User: What surface of this Bacteroidales lysozyme does the 70-residue minibinder cover?

Target sequence: MRLKSIWFTVLCATFFFPGMPSRAGNPVKESPDRFTLAVECVKRFEGWHGEKKHWPYVGWGHKVLPGERFTNSISKAQGDSILREDLRKLCRMFSYLGRDSLLAAVLSYNVGPYRLKGYGKRPKSRLLKKLESGDRNIYKEYVSFRCYKGKVVPSIERRRKVEFMLLFEE

Starting binder: MSLEEKFKRLEEKIRERRKKIKMKLYLYFKFFNDMTPEEKKKYEKEIEKEMDALFPKFEELYELRKEVKK

Computed backbone of the complex, before any changes:
Amino acid sequence: MRLKSIWFTVLCATFFFPGMPSRAGNPVKESPDRFTLAVECVKRFEGWHGEKKHWPYVGWGHKVLPGERFTNSISKAQGDSILREDLRKLCRMFSYLGRDSLLAAVLSYNVGPYRLKGYGKRPKSRLLKKLESGDRNIYKEYVSFRCYKGKVVPSIERRRKVEFMLLFEE
Amino acid sequence: MSLEEKFKRLEEKIRERRKKIKMKLYLYFKFFNDMTPEEKKKYEKEIEKEMDALFPKFEELYELRKEVKK
Repeated sequence: MRLKSIWFTVLCATFFFPGMPSRAGNPVKESPDRFTLAVECVKRFEGWHGEKKHWPYVGWGHKVLPGERFTNSISKAQGDSILREDLRKLCRMFSYLGRDSLLAAVLSYNVGPYRLKGYGKRPKSRLLKKLESGDRNIYKEYVSFRCYKGKVVPSIERRRKVEFMLLFEE
Repeated sequence: MSLEEKFKRLEEKIRERRKKIKMKLYLYFKFFNDMTPEEKKKYEKEIEKEMDALFPKFEELYELRKEVKK
């Protein structure tokens, strides 16, 4: 099934030959929509939370809410459905941002929406202020969500760069 | 060349490079479970190198936009 060099060969062919890999004879070539890309991106960085030690997180990083009956033993299909619904809820929360709603949703899935919106004495983030004003120069603000317990974490910074490259629309 | 032309050329270069990076990321996600750990590292390193090379150009573009608006 897995051939060690097929993936690398596909990547090299894509780099030097225009066009996406496609099945032979398929007349329809589709790029994944932005929402599908966001789902795959989240899955890649969250990983599967299938063990008791991950509690209260299940699936691909879903924090179990009061009244929910999900466990760490849910199926991959359930996890996918939960993630898609979580992202849709966050997109609705940020729908007033138009084209930026998905980028804000994906960030908020990882850091919580109130890290963007503020609450209590915590002010609204510089990122959200800029998005609301229509300022397109947001790369530094987006990538600034890269800390854990007060320290910059390179893997979190890398995640922000990937999310931005995939999902930001100019 | 005018500042406006410089801005447009840089903007187009960034857009084209980002399009290539997005394609590489899509393929990486799609085939993630079909790669060996060594293949994953190699592809991840290549993508990260390309993203890091593009980052200063975002800053350059926004500085150039300020100059154009003067």

Advisor: Its two helices cover the target's greasy N-terminal segment, a stretch from P32 to R44, and a C-terminal patch around M165 bordered by charged residues. Structures and outcomes here all come from prediction, and no binding has been measured. Each variant modifies the binder and is compared with the incumbent, the best design so far.

User: What do I21V, K24L and R65Y do? I21 rests on target M165 and K24 on target F15, while R65 grazes target R136.

Advisor: The variant ranks about level, so the starting design stays. Y65 hydrogen-bonds to target D135 and V21 still meets M165, but L24 disengages and the binder shifts, losing a salt bridge to target K161. Gains and losses may cancel.

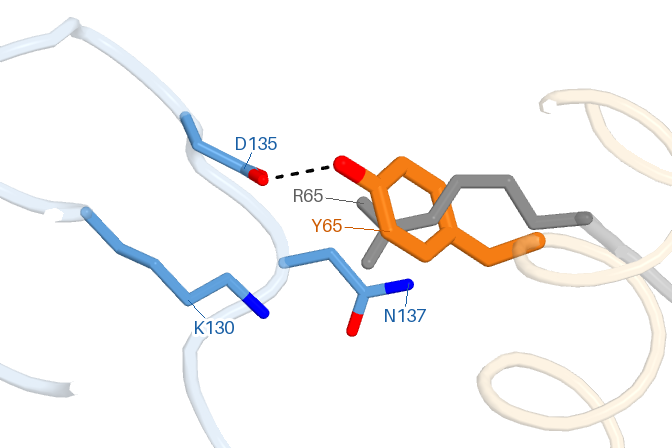
R65Y near target D135 and N137, with the old binder overlaid on the new pose and the old side chain gray, the new orange and target residues blue. The close-ups each come from a single predicted structure, whose polar contacts are dashed; some don't hold up in repeat predictions, and the text doesn't count them.

User: And E39P? The glutamate only brushes target L3 and K4.

Advisor: Computed binding holds steady, and the substitution is dropped. The pose moves and proline just reaches target T9, suggesting a peripheral position.

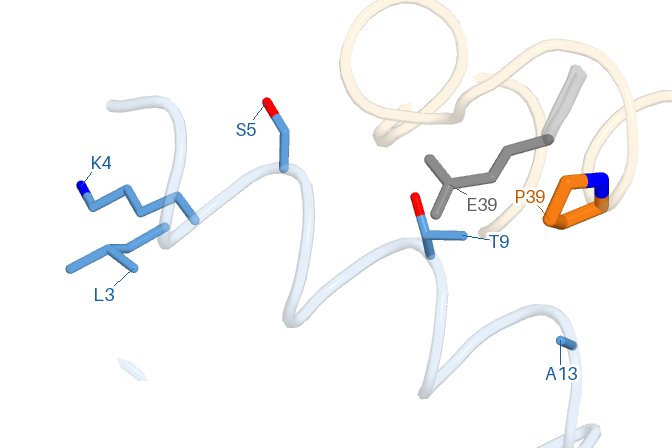
E39P beside target L3, K4 and T9.

User: K22 lies against target L166. What about K22R?

Advisor: It is predicted to bind about as well and is not kept. Arginine adds a hydrogen bond to the L166 backbone, perhaps worth little where water competes.

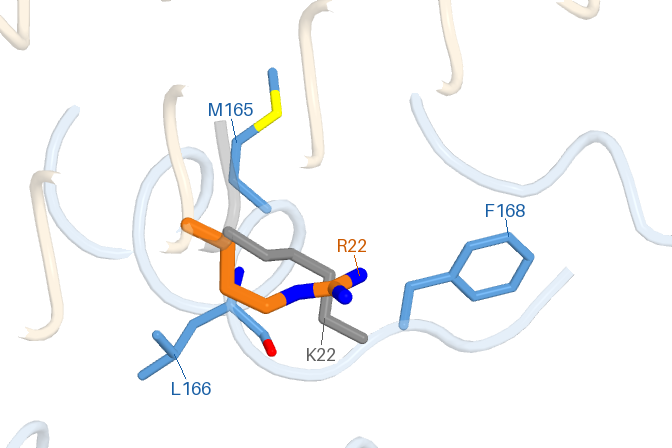
K22R beside target M165, L166 and F168.

User: How do E11K, F55M and F58Y fare? E11 sits near target E170, both phenylalanines touch target Y139, and F58 also meets target F164.

Advisor: This variant ranks higher and becomes the incumbent. K11 removes a like-charge pairing, flexible M55 spreads over target Y139, F164 and M165, and Y58 stays on F164. Less repulsion or better packing could be responsible, but the effects are not separated.

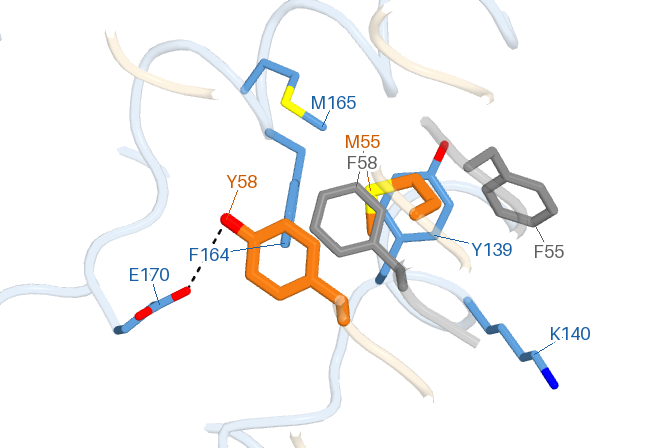
F55M and F58Y near target Y139, F164 and M165.

User: F29 contacts target E40, C41, R44 and L166. What happens with F29L?

Advisor: No real change in affinity is expected, and F29 stays. Leucine retains only C41 and R44, so a smaller hydrophobic side chain seems sufficient.

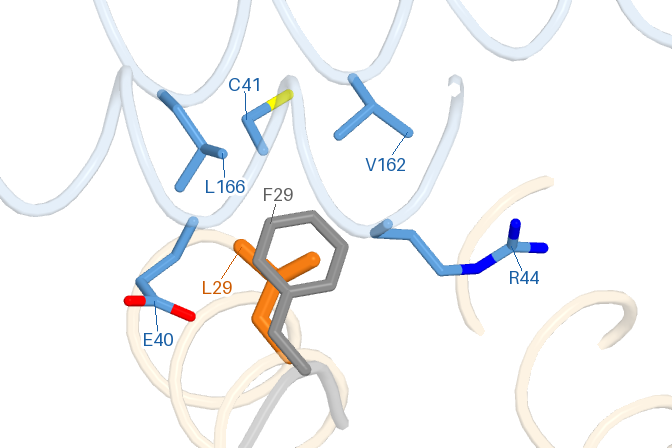
F29L among target E40, C41, R44 and L166.

User: What about F31I, N33Q and M35F? F31 lies on target W7 and F8, N33 skims target R2, and M35 touches F8.

Advisor: The ranking hardly moves, leaving the incumbent in place. I31 only grazes F8, and the other two have no lasting contact. Their grip on the target's N-terminal segment probably contributes little.

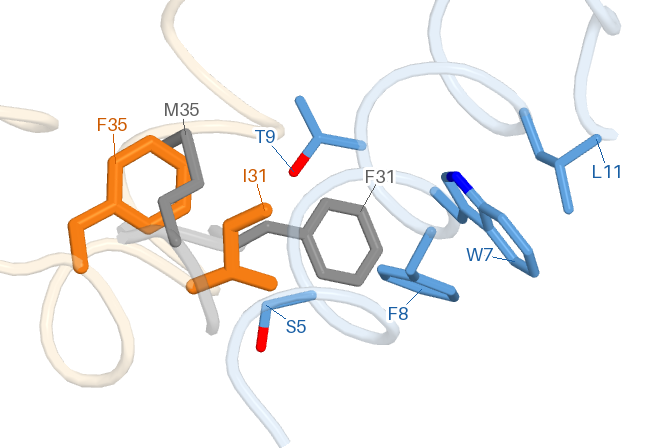
F31I and M35F near target W7 and F8.

User: And I21W, M23W and Y62T? The old residues touch target M165, F15 and N137, respectively.

Advisor: Computed binding goes down sharply, and the set is discarded. W21 remains on M165, T62 remains on N137, and W23 lies along target E30 to P32. The pose shifts, parting binder L25 from target V162 and binder F29 from target L166. The bulky tryptophans may displace the helix, though losing the tyrosine could also matter.

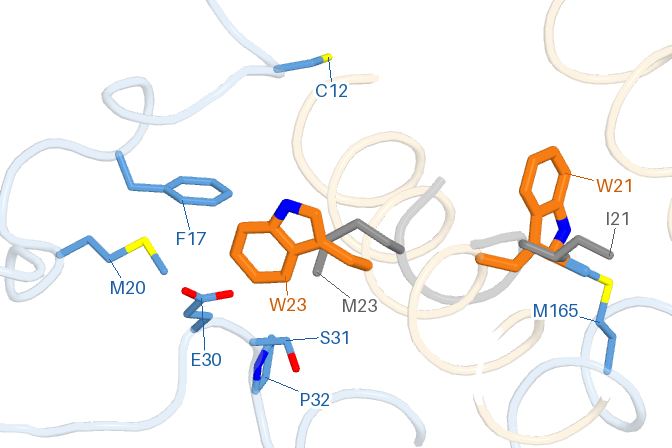
M23W and I21W with target E30, S31, P32 and M165.

User: R18 hydrogen-bonds to the backbone of target M165 and F168 and leans on both. What does R18Q do?

Advisor: It is expected to enhance affinity and is carried forward. Glutamine keeps those backbone bonds, while binder Y58 gains contact with target F168 and binder L61 with target E170. The smaller, neutral amide may satisfy the backbone while letting the second helix settle closer.

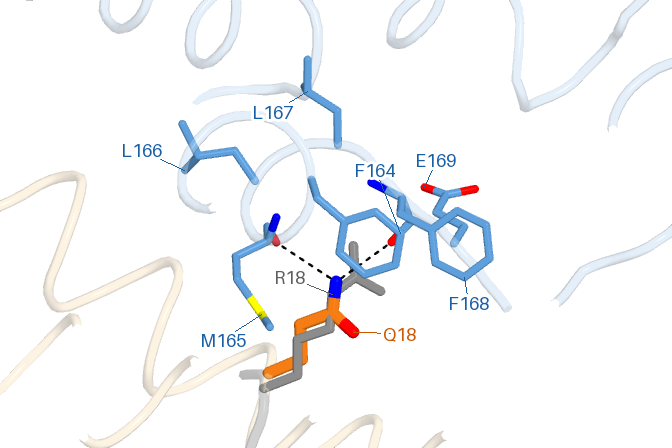
R18Q beside target M165 and F168.

User: How about L25R, Y26R and Y43W? L25 sits on target V162 and L166, Y26 on target P32 and L37, and Y43 on target F8 and F16.

Advisor: The variant is predicted to bind far worse and is rejected. No reliable pose emerges, so its contacts cannot be read. Burying arginine's charge against V162 and L166 is a plausible cause, but it is not tested alone.

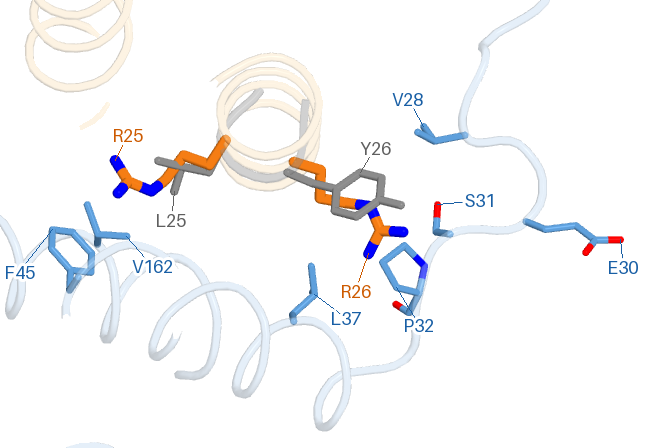
L25R and Y26R overlaid on the earlier pose, near target P32, L37 and V162.

User: What of Q18S, where glutamine bonds to the backbone of target M165 and F168?

Advisor: It ranks lower, so Q18 stays. Serine scarcely reaches M165, and the backbone bonds vanish. It can donate a hydrogen bond but is probably too short to do so here.

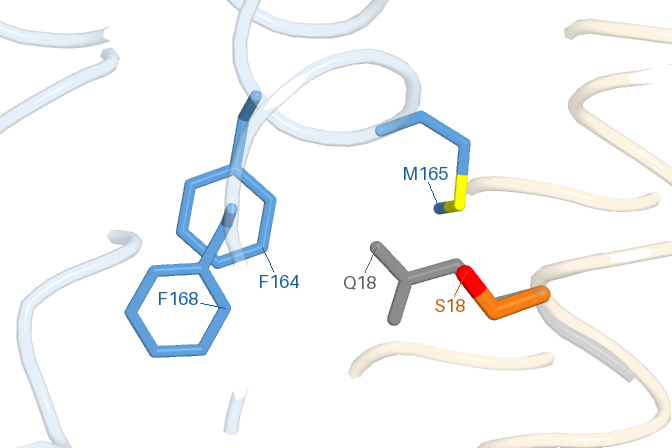
Q18S near target F164, M165 and F168.

User: And M35W, Y58H and L61M? M35 touches target F8, Y58 lies on target F168 and E170, and L61 also meets E170.

Advisor: Together they are expected to reduce affinity and are not adopted. The binder shifts, W35 finds no stable partner, and M61 stays on E170. H58 hydrogen-bonds to E170 but leaves F168, so trading aromatic packing for a polar contact may be the cost.

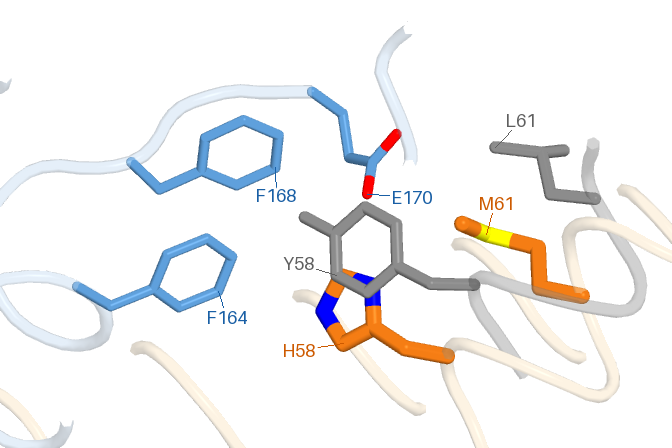
Y58H and L61M near target F164, F168 and E170.

User: What do M23F, K24E and D52E change? M23 contacts target V28 and S31, K24 rests on target F15, and D52 pairs with target K161.

Advisor: Computed binding is essentially unchanged, and so is the incumbent. F23 keeps V28 and E24 keeps F15, but E52 loses its salt bridge, and binder E48 loses its bridges to target R158 and K161. These ion pairs appear dispensable, perhaps because water screens them.

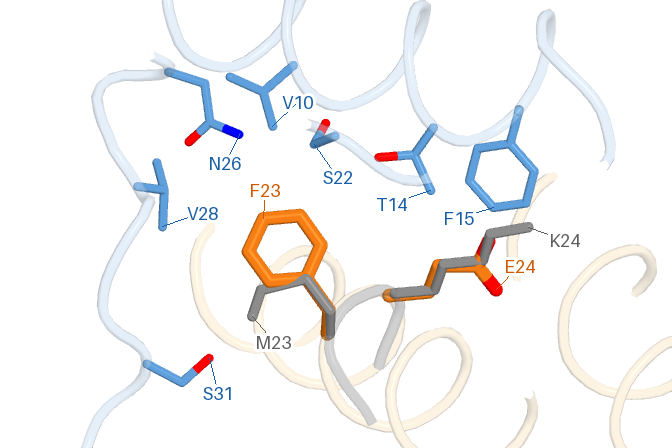
M23F and K24E near target F15, V28 and S31.

User: How do K24D, L25F and Y62F compare? K24 touches target F15, L25 sits on target V162 and L166, and Y62 lies against target R136 and N137, bonding to the R136 backbone.

Advisor: This combination is predicted to bind worse and is set aside. D24 and F25 keep the same partners in a shifted pose, while F62 reaches target F168 but lacks the hydroxyl for the backbone bond. That loss, crowding at position 25 or aspartate's poor fit in helices could each contribute.

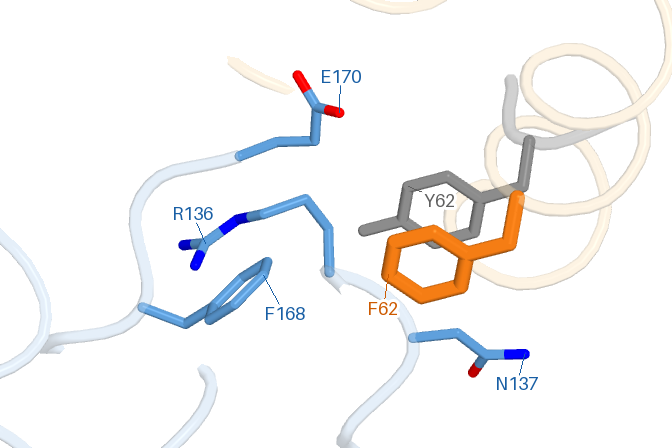
Y62F near target R136, N137 and F168.

User: What about T36S, E48D and M55A? T36 has no regular partner, E48 pairs with target R158 and K161, and M55 covers target Y139, F164 and M165.

Advisor: Computed binding goes up, making this the new incumbent. S36 brushes target R2, D48 keeps the R158 bridge, and A55 touches only Y139. Binder Y58 now reaches M165, and binder E59 pairs with target K140. Shorter side chains may let the helix sit closer, though none can be credited individually.

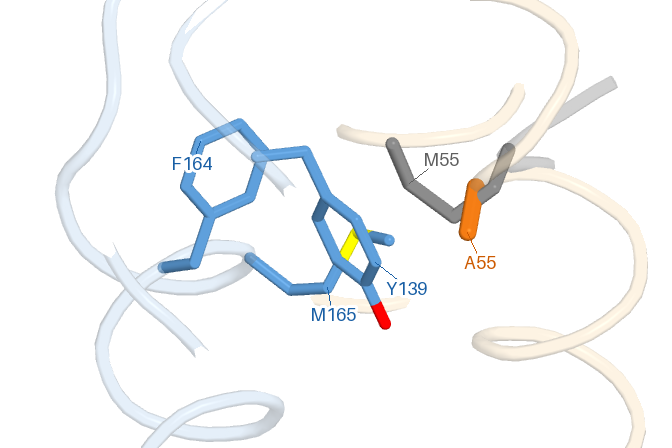
M55A near target Y139, F164 and M165.

User: And K22R, F32Y and Y58F? K22 touches target L166, F32 touches target R44, and Y58 covers target F164, M165 and F168.

Advisor: The variant ranks alongside the incumbent without replacing it. R22 bonds to the target backbone around L166 and Y32 to R44, with no evident benefit. F58 keeps the same partners, suggesting that the ring matters more than the hydroxyl.

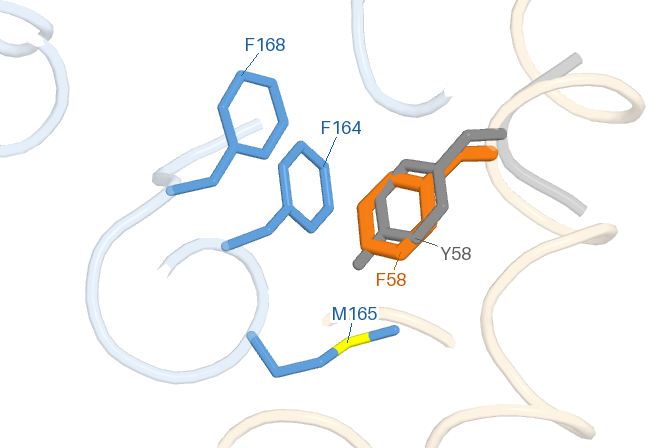
Y58F against target F164, M165 and F168.

User: Y43 now rests on target L11 and F15. What does Y43K do?

Advisor: Predicted affinity stays about the same, and Y43 is retained. Lysine merely grazes target C12, so the tyrosine's packing seems to add little.

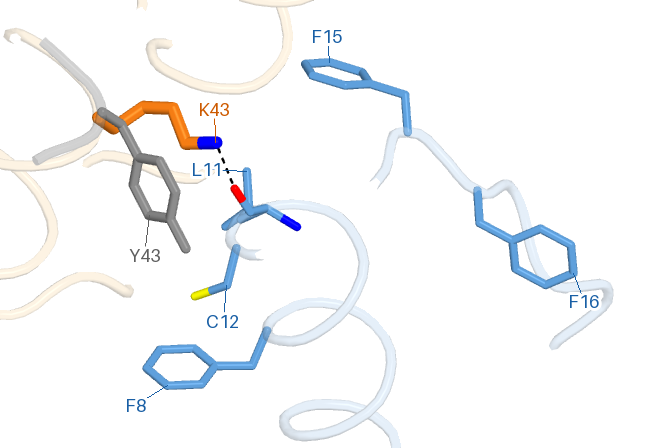
Y43K near target L11, C12 and F15.

User: What does K22R do alone on this incumbent, where lysine still lies against target L166?

Advisor: It ranks no differently to speak of and is left out. Arginine bonds to the backbone of target M165, L166 and F168, so extra hydrogen bonds from this position apparently bring no net gain.

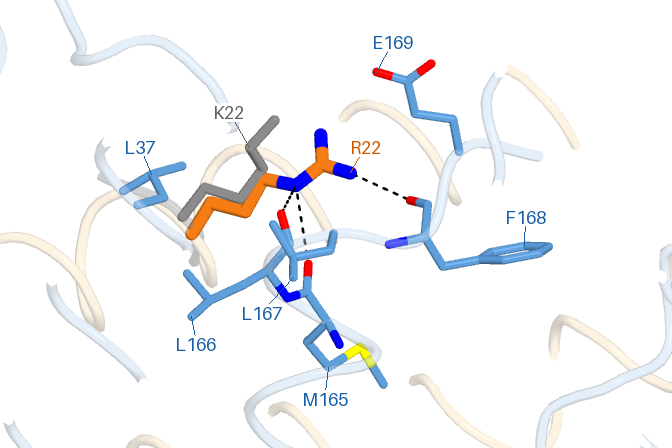
K22R beside target M165, L166 and F168.

User: How about Y26S, K42P and E46R? Y26 lies on target P32 and L37, K42 touches target F16, and E46 skims target F15.

Advisor: The variant is predicted to bind comparably, and the incumbent stands. S26 hardly reaches its partners, while P42 and R46 make no sustained contact. All three positions seem tolerant, which points more toward L25R in the earlier variant that lacked a reliable pose.

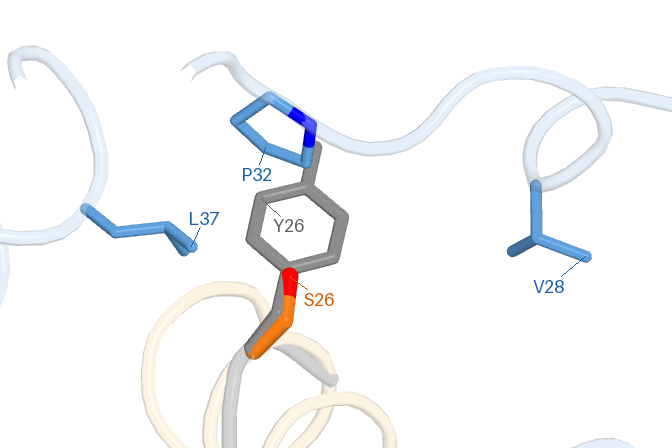
Y26S near target V28, P32 and L37.

User: Which design comes out best overall?

Advisor: The one carrying E11K, R18Q, T36S, E48D, M55A and F58Y. It is predicted to bind far better than the start, with a confidently modelled interface.

Final binder: MSLEEKFKRLKEKIRERQKKIKMKLYLYFKFFNDMSPEEKKKYEKEIDKEMDALAPKYEELYELRKEVKK

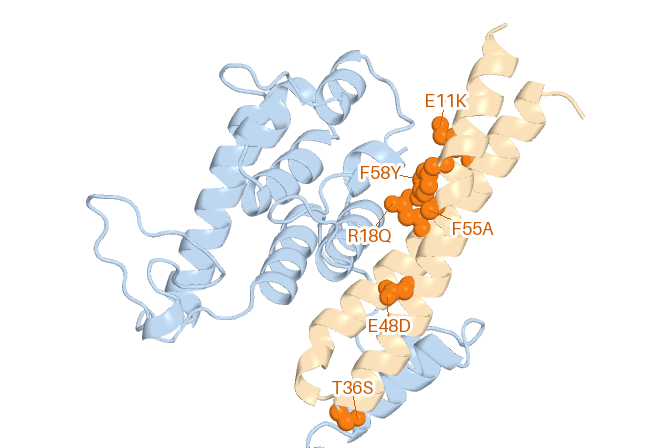
The final complex, with the target pale blue, the binder pale orange and side chains that differ from the start as orange spheres.

User: So what does this target want from a binder?

Advisor: The predictions favor close coverage of the target's hydrophobic patch from V162 to F168. The clearest preference is at binder position 18, where glutamine reaches the backbone of target M165 and F168 and ranks above both arginine and serine. Around it, binder I21, L25, M51 and L54 supply nonpolar packing, although M51 and L54 are never varied.

Evidence from combined substitutions favors tyrosine or phenylalanine at binder position 58, alanine at 55 and tyrosine retained at 62. The best design also matches the surrounding charges, pairing binder K11 with target E170 and binder D48 with target R158, though not every salt bridge appears necessary. Binder positions 26, 31, 35, 42 and 43 can give up contacts at little predicted cost, leucine suffices at 29, and added hydrogen bonds from 22 or 32 bring no clear gain.

The predictions argue against a side chain as short as serine at binder position 18. Less certainly, because these substitutions come in groups, they disfavor charge or extra bulk at 25, tryptophans at 21 and 23, histidine at 58 and loss of the tyrosine at 62.